Researcher: The target is a DUF3617 family protein from Sphingomonadales: MTSKLPFAVTAFAAALSAATPAAAAPLSTWYGRYAYSESLGRIGGAPGEGPAAFVDHVLTIGRNGCTLTRQGFQTNQRIRCTVTPQGQSAIVKFYAFDSGAARGPRFSRGQPLLTLTRSGPRLLTRWQGVTRMDGTRPTQVAFRRQ

The starting antibody Fv, numbered sequentially along each chain, is: VH: QVQLQESGPGLVKPSETLSLTCTVSGGSISSGLYFWGWIRQPPGKGLEWIGSIFYDGATNYNPSLKSRVTISVDTSKNQFSLKMNSMTAADTAVYYCARHELKRTDKKKKIHENFLDYWGQGTLVTVSS VL: QSALTQPPSVSGAPGQRVAISCTGSSAKVFGGYDVHWYQQLPRTAPKLLIYGNNKRPSGVPDRFSGSQSGTSASLVITGLQPEDEADYFCQSLDFSANAYVFGTGTKVTVL

This is the structural model for those sequences.
Amino acid sequence: MTSKLPFAVTAFAAALSAATPAAAAPLSTWYGRYAYSESLGRIGGAPGEGPAAFVDHVLTIGRNGCTLTRQGFQTNQRIRCTVTPQGQSAIVKFYAFDSGAARGPRFSRGQPLLTLTRSGPRLLTRWQGVTRMDGTRPTQVAFRRQ
Amino acid sequence: QVQLQESGPGLVKPSETLSLTCTVSGGSISSGLYFWGWIRQPPGKGLEWIGSIFYDGATNYNPSLKSRVTISVDTSKNQFSLKMNSMTAADTAVYYCARHELKRTDKKKKIHENFLDYWGQGTLVTVSS
Amino acid sequence: QSALTQPPSVSGAPGQRVAISCTGSSAKVFGGYDVHWYQQLPRTAPKLLIYGNNKRPSGVPDRFSGSQSGTSASLVITGLQPEDEADYFCQSLDFSANAYVFGTGTKVTVL
């Protein structure tokens, strides 16, 4: 059996050049108002009775900045955010609570809150630094453009 | 076992701001589905809910008080706080902090009941010159 | 402001049954919302006694029971004991105001 020649492990100074990463889409391509209504079910009474309870999550991205508002059952909150485009995605990052209502290690400036991906008329979200009011961090929740 | 303890001044002058802090031990403010609330009771009288806060700063206030009330949370200290502006003699009361448990009772999409399962021992606040 | 109305006082001898009503002033307060009950012993903080209309937390004796129908709820104490002498408060939600409301309170006296 003849041994094969060693691979040419030398010295092409051309490392395998990774293709130049595609530039991130401009921030303005993410501008819009996006809404998601979280159903909490019905309150009080026997199962299936009572009023339906919701929390409406609204993400607004525009020239004047980013806000994430959460309003509904037992909830009224406004978060100021920033948005960093990253490839075909964007990262929504914590900036401040509008009223200064909460502090702590989970709310550091620049902390990722949501990762955004487009899917036709929908904005798919992966939840990171924020939870739904049921305490979950879903990997894929669709916000609808308004 | 979760325990709550109120702290702050027992005496406040009229027109000044009350500032109280509730320290939570035996559990984390940032875990679970809990709201953290303030309730007051004038001497010899009933209970009045002031407001509640979620760990992420989502608030809900008694409409009759909301113009002068601010509740805040500091998860790094495991504390939440009450500020009430423009205090008068009518605001003399025992102030309690408490936890609202939000508890799913079954899988039929009924939300959890929103009851106060742990209370601090209370602190008397007197408004007097 | 919405209120829940309770009788100011009820009394009974040891071993007897007492009942405390809690009545909503509008359908928006009770219209299918859960009612919770708290016991307040003299000079102490309130303590959860009944939640979700009729559920007992761990450590609450089964002589305490609750029910809810329409705009009214009831707390029943059977086999009344001397240590049951306390103030009792109901609590519910005014959904339209997004506000928790307490009952006016009932003093239970054990004779």

Modeller: All structures and effects on binding here are computed, not measured.

Researcher: Suppose heavy D56F, heavy N60T and light N98F are introduced. What happens to binding?

Modeller: It is predicted to weaken greatly. Heavy Asp56 forms a salt bridge with target Arg70, while heavy Asn60 and light Asn98 hydrogen-bond to target Gln74. Phenylalanine supplies neither charge nor side-chain hydrogen bonds, which may explain the loss, though the mutant's pose is uncertain.

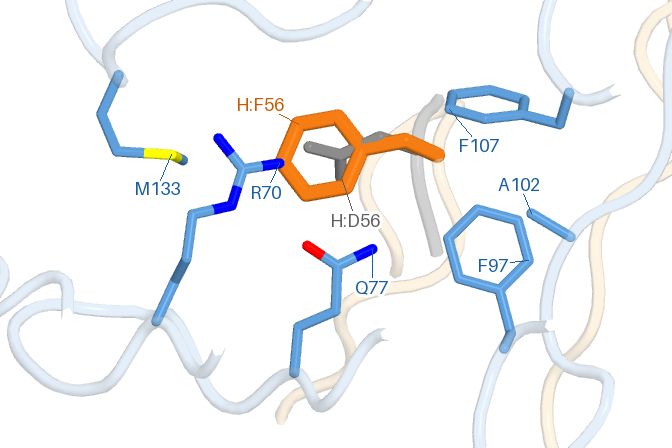
Heavy D56F is overlaid on the earlier pose, old side chain gray and new orange, with target residues including Arg70 and Phe107 blue. Throughout, dashed lines are the polar contacts of just the one model drawn; the description keeps to bonds found in a majority of the models.

Researcher: Do heavy T59L, heavy K110A and light Y100P tighten or loosen the modelled complex?

Modeller: They loosen it greatly, leaving no reliable pose. Heavy Thr59 pairs backbones with target Asn76, heavy Lys110 grazes the target, and light Tyr100 packs against and hydrogen-bonds to target Gln74. Proline removes that ring and hydroxyl and may distort the loop.

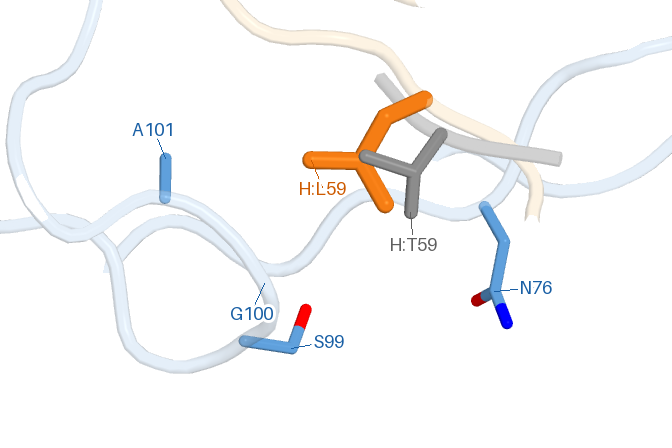
Heavy T59L appears with target Asn76 and Ala101.

Researcher: Could heavy L33F, Y55V and I111P give a tighter hold?

Modeller: No, the predicted hold is far looser. Heavy Leu33 rests against target Asp134, heavy Tyr55 hydrogen-bonds to target Arg106 and Thr131, and heavy Ile111 meets target Leu40 and Phe73. Valine cannot make those side-chain bonds and proline may bend CDR-H3, but the new contacts are unclear.

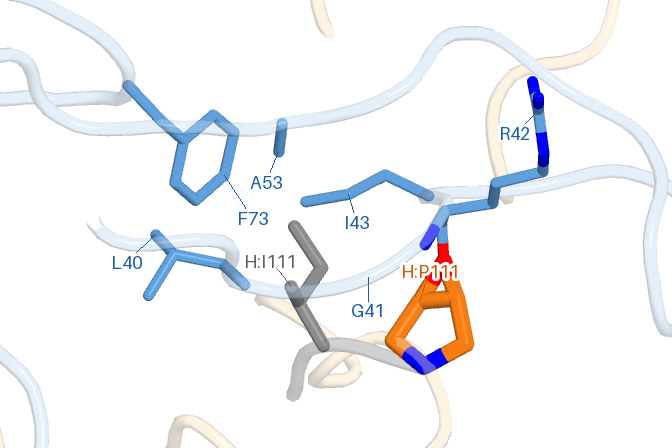
Heavy I111P appears with target Leu40 and Phe73.

Researcher: How does a mutant carrying heavy G57I, heavy K108R and light G32A fare?

Modeller: Likely far worse, with no dependable pose. Heavy Gly57 skims target Gln77, Ala101 and Ala102, and light Gly32 shares a backbone hydrogen bond with target Gly45. Side chains may crowd these close approaches. Heavy Lys108 has no lasting contact to lose.

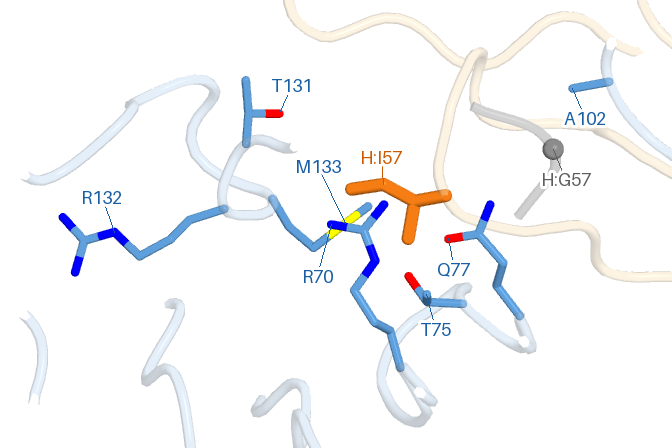
Heavy G57I is overlaid on the earlier pose with target Gln77 and Ala102.

Researcher: With heavy L33K, heavy K108Y and light G32L, is it a poorer binder or a better one?

Modeller: A much poorer one, by prediction. Heavy Lys33 could in principle pair with target Asp134, but no trustworthy pose shows that. Replacing light Gly32 beside target Gly45 is again a suspect, though not an isolated one.

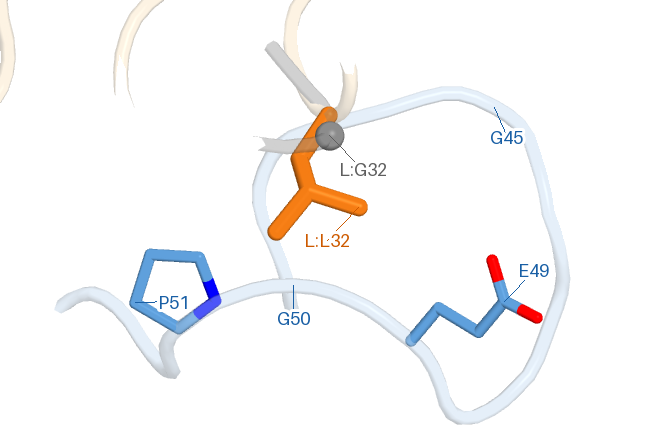
Light G32L appears with target Gly45 and Pro51.

Researcher: Is binding gained or reduced with heavy F54L, heavy D106S and light L93S?

Modeller: Predicted binding is reduced. Heavy Phe54 lies against target Met133, light Leu93 meets target Phe73, and heavy Asp106 brushes target Pro47. Smaller side chains may sacrifice hydrophobic packing, although the mutant cannot be placed reliably.

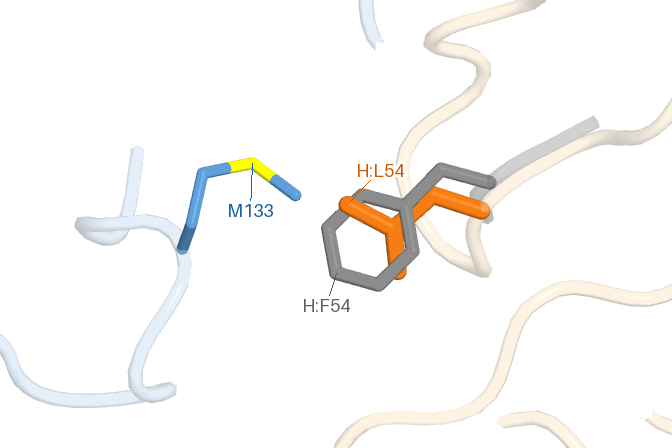
Heavy F54L appears with target Met133.

Researcher: Suppose heavy T59S, heavy H112Y and light D34G go in. What happens?

Modeller: Predicted binding improves greatly, and this becomes the working design. Heavy His112 has no stable contact, whereas tyrosine there packs against target Leu40 and pairs backbones with target Arg42 and Gly44, suggesting CDR-H3 settles along that strand. Heavy Ser59 keeps the backbone pairing with target Asn76 and adds another hydrogen bond. Light Gly34 gives up aspartate's packing and hydrogen bond at target Gly44 and Gly45. Elsewhere, heavy Leu102 reaches target Phe73. No single change can take the credit.

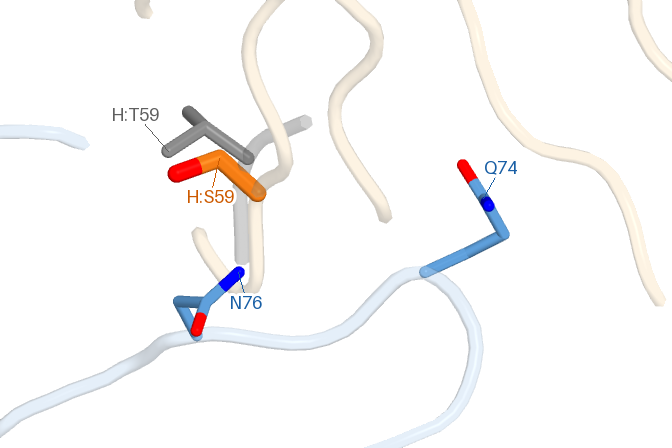
Heavy T59S appears with target Gln74 and Asn76.

Researcher: Do heavy Y55F, I111T and E113D tighten or loosen that complex?

Modeller: They tighten it in the model, and all three join the working design. Heavy Tyr55 by now only grazes the target, while phenylalanine packs against target Thr131. Heavy Thr111 keeps isoleucine's current contact with target Pro47 and adds a hydrogen bond to the target Gly48 backbone, so a small polar side chain seems to suit this loop. The shorter heavy Asp113 loses glutamate's bond to target Gly45, perhaps offset by heavy Asp106 and Lys109 closing onto the same loop.

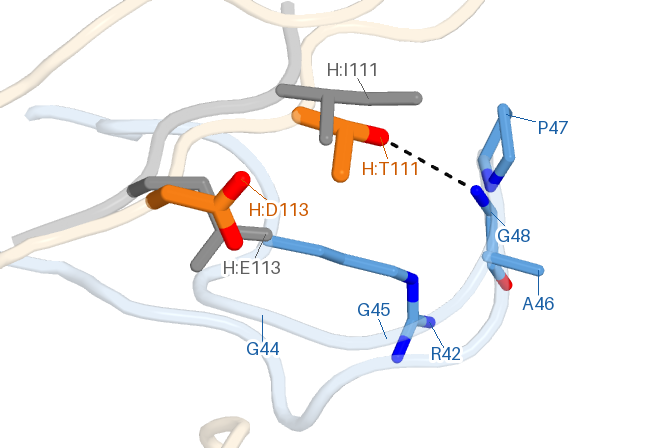
Heavy I111T and E113D appear with target Gly44, Gly45, Pro47 and Gly48.

Researcher: Could heavy G32A, heavy F35Y and light G32S strengthen the hold?

Modeller: No, a far looser hold is expected. Heavy Tyr35 only brushes target Gln74, where phenylalanine packs, and light Ser32 loses glycine's backbone bond to target Gly45. Heavy Ala32 gains just glancing contact with target Asp134 and Gly135, apparently too little to compensate.

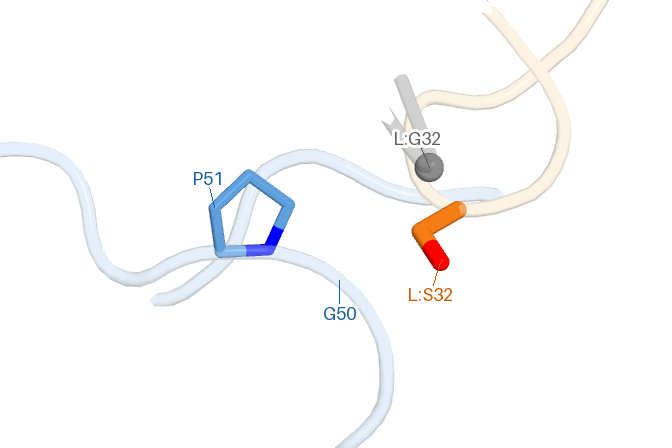
Light G32S appears with target Gly50 and Pro51.

Researcher: How do heavy F54L, heavy K110N and light F95V compare with the working design?

Modeller: Likely worse. Heavy Asn110 keeps the backbone pairing with target Arg42 but loses lysine's bond to target Ser39 and packing against target Leu40, perhaps through shorter reach. Heavy Leu54 still meets target Met133, and light residue 95 skims target Pro51 either way. Other contacts come and go, so the cause is uncertain.

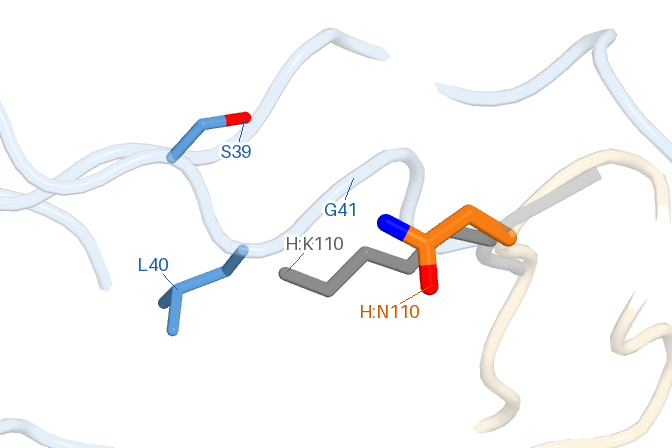
Heavy K110N appears with target Ser39, Leu40 and Gly41.

Researcher: With heavy G32Q, light G32Y and light N98F, does the binder become poorer or better?

Modeller: Much poorer, the model predicts, and its pose is unresolved. Light Asn98 hydrogen-bonds to target Gly72 and Gln74, partly through an amide that phenylalanine lacks. Tyrosine may also disrupt light Gly32's backbone bond to target Gly45. Heavy Gly32 has no regular partner to lose.

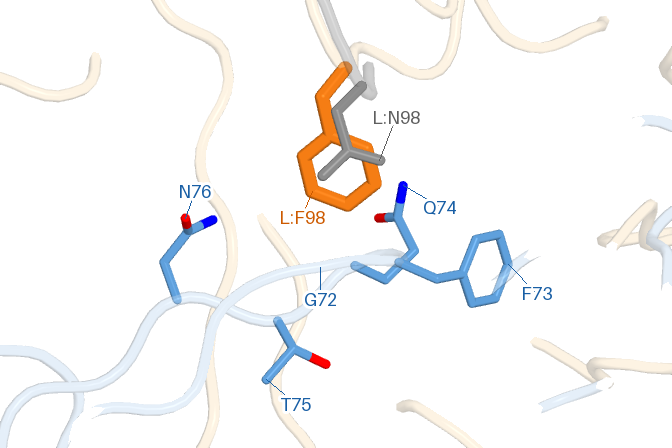
Light N98F is overlaid on the earlier pose with target Gly72, Phe73 and Gln74.

Researcher: Is binding gained or reduced with heavy F54T, heavy L116I and light Y33L?

Modeller: Gained, by prediction, and the working design takes all three. Their own contacts don't explain it: heavy Thr54 loses most of phenylalanine's contact with target Met133, heavy residue 116 stays off the target, and light Leu33 covers target Ile43 and Pro51 as tyrosine does. The benefit may be indirect, since heavy Ile53, light Lys55 and light Leu93 gain contacts with target Ala101, Gly45 and Phe73, respectively.

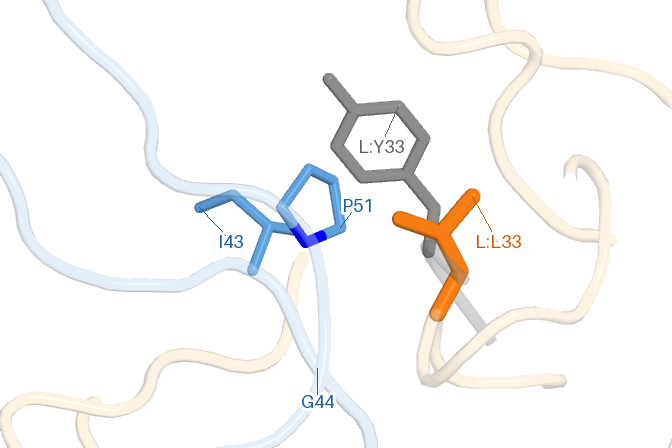
Light Y33L appears with target Ile43, Gly44 and Pro51.

Researcher: Suppose heavy I53M, heavy L102V and light G34Y are introduced. What follows?

Modeller: Modelled binding weakens sharply. Heavy Met53 loses isoleucine's contact with target Ala101, and the shorter heavy Val102 no longer holds target Phe73. Light Tyr34 gains packing and a hydrogen bond at target Gly45, but light Lys55 loses its bond there. The losses appear to outweigh the additions.

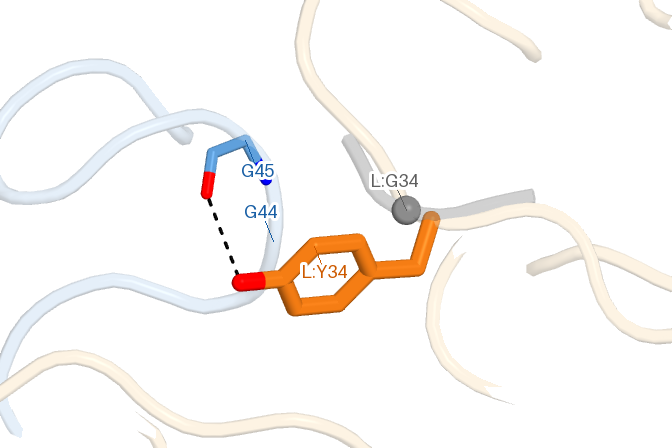
Light G34Y appears with target Gly44 and Gly45.

Researcher: Do heavy G32F, light L93I and light Y100F tighten or loosen the complex?

Modeller: Neither; predicted binding is about the same, so the working design stays. Heavy Phe32 adds packing against target Thr131, Asp134 and Gly135, without evident net benefit. Light Ile93 still meets target Phe73, and light Phe100 still meets target Gln74. The tyrosine it replaces no longer hydrogen-bonds there, which may make the hydroxyl dispensable.

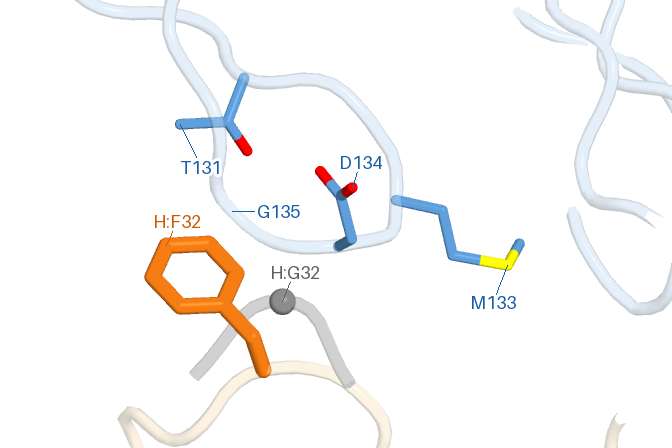
Heavy G32F appears with target Thr131, Asp134 and Gly135.

Researcher: Which design is best overall?

Modeller: The one carrying heavy F54T, Y55F, T59S, I111T, H112Y, E113D and L116I, with light Y33L and D34G. It has a confidently modelled interface and is predicted to bind far better than the start: VH: QVQLQESGPGLVKPSETLSLTCTVSGGSISSGLYFWGWIRQPPGKGLEWIGSITFDGASNYNPSLKSRVTISVDTSKNQFSLKMNSMTAADTAVYYCARHELKRTDKKKKTYDNFIDYWGQGTLVTVSS VL: QSALTQPPSVSGAPGQRVAISCTGSSAKVFGGLGVHWYQQLPRTAPKLLIYGNNKRPSGVPDRFSGSQSGTSASLVITGLQPEDEADYFCQSLDFSANAYVFGTGTKVTVL

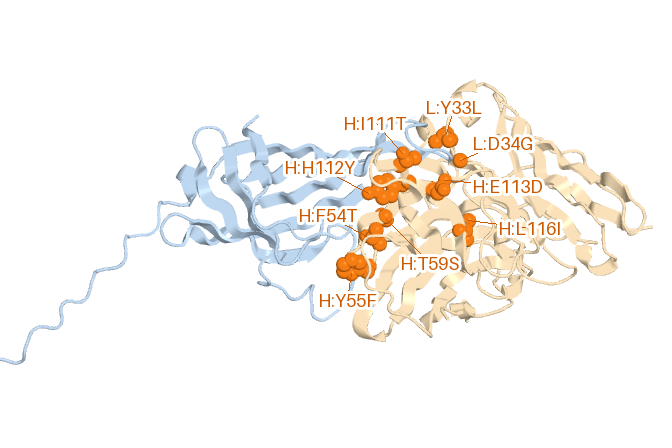
The final complex shows the target pale blue and the binder pale orange, with side chains that differ from the start as orange spheres.

Researcher: What does this target want from a binder?

Modeller: The predictions favor backbone pairing: heavy Lys110 and Tyr112 along target Arg42 and Gly44, light Gly32 with target Gly45, heavy Ser59 with target Asn76, and heavy framework Val73 and Thr75 along target Ala101 and Arg103.

Among polar side chains, they favor an acid at heavy 56 for target Arg70, amides at heavy 60 and light 98 for target Gln74, and threonine at heavy 111 near target Gly48. For packing, they favor tyrosine at heavy 112 on target Leu40, and hydrophobic residues at heavy 102 and light 93 around target Phe73 and at light 33 on target Ile43 and Pro51.

They disfavor mutants that enlarge light Gly32, put proline at heavy 111 or light 100, shorten heavy 102 or 110, or place phenylalanine at heavy 56 or light 98. Because the changes come in groups, each single-position preference remains an inference.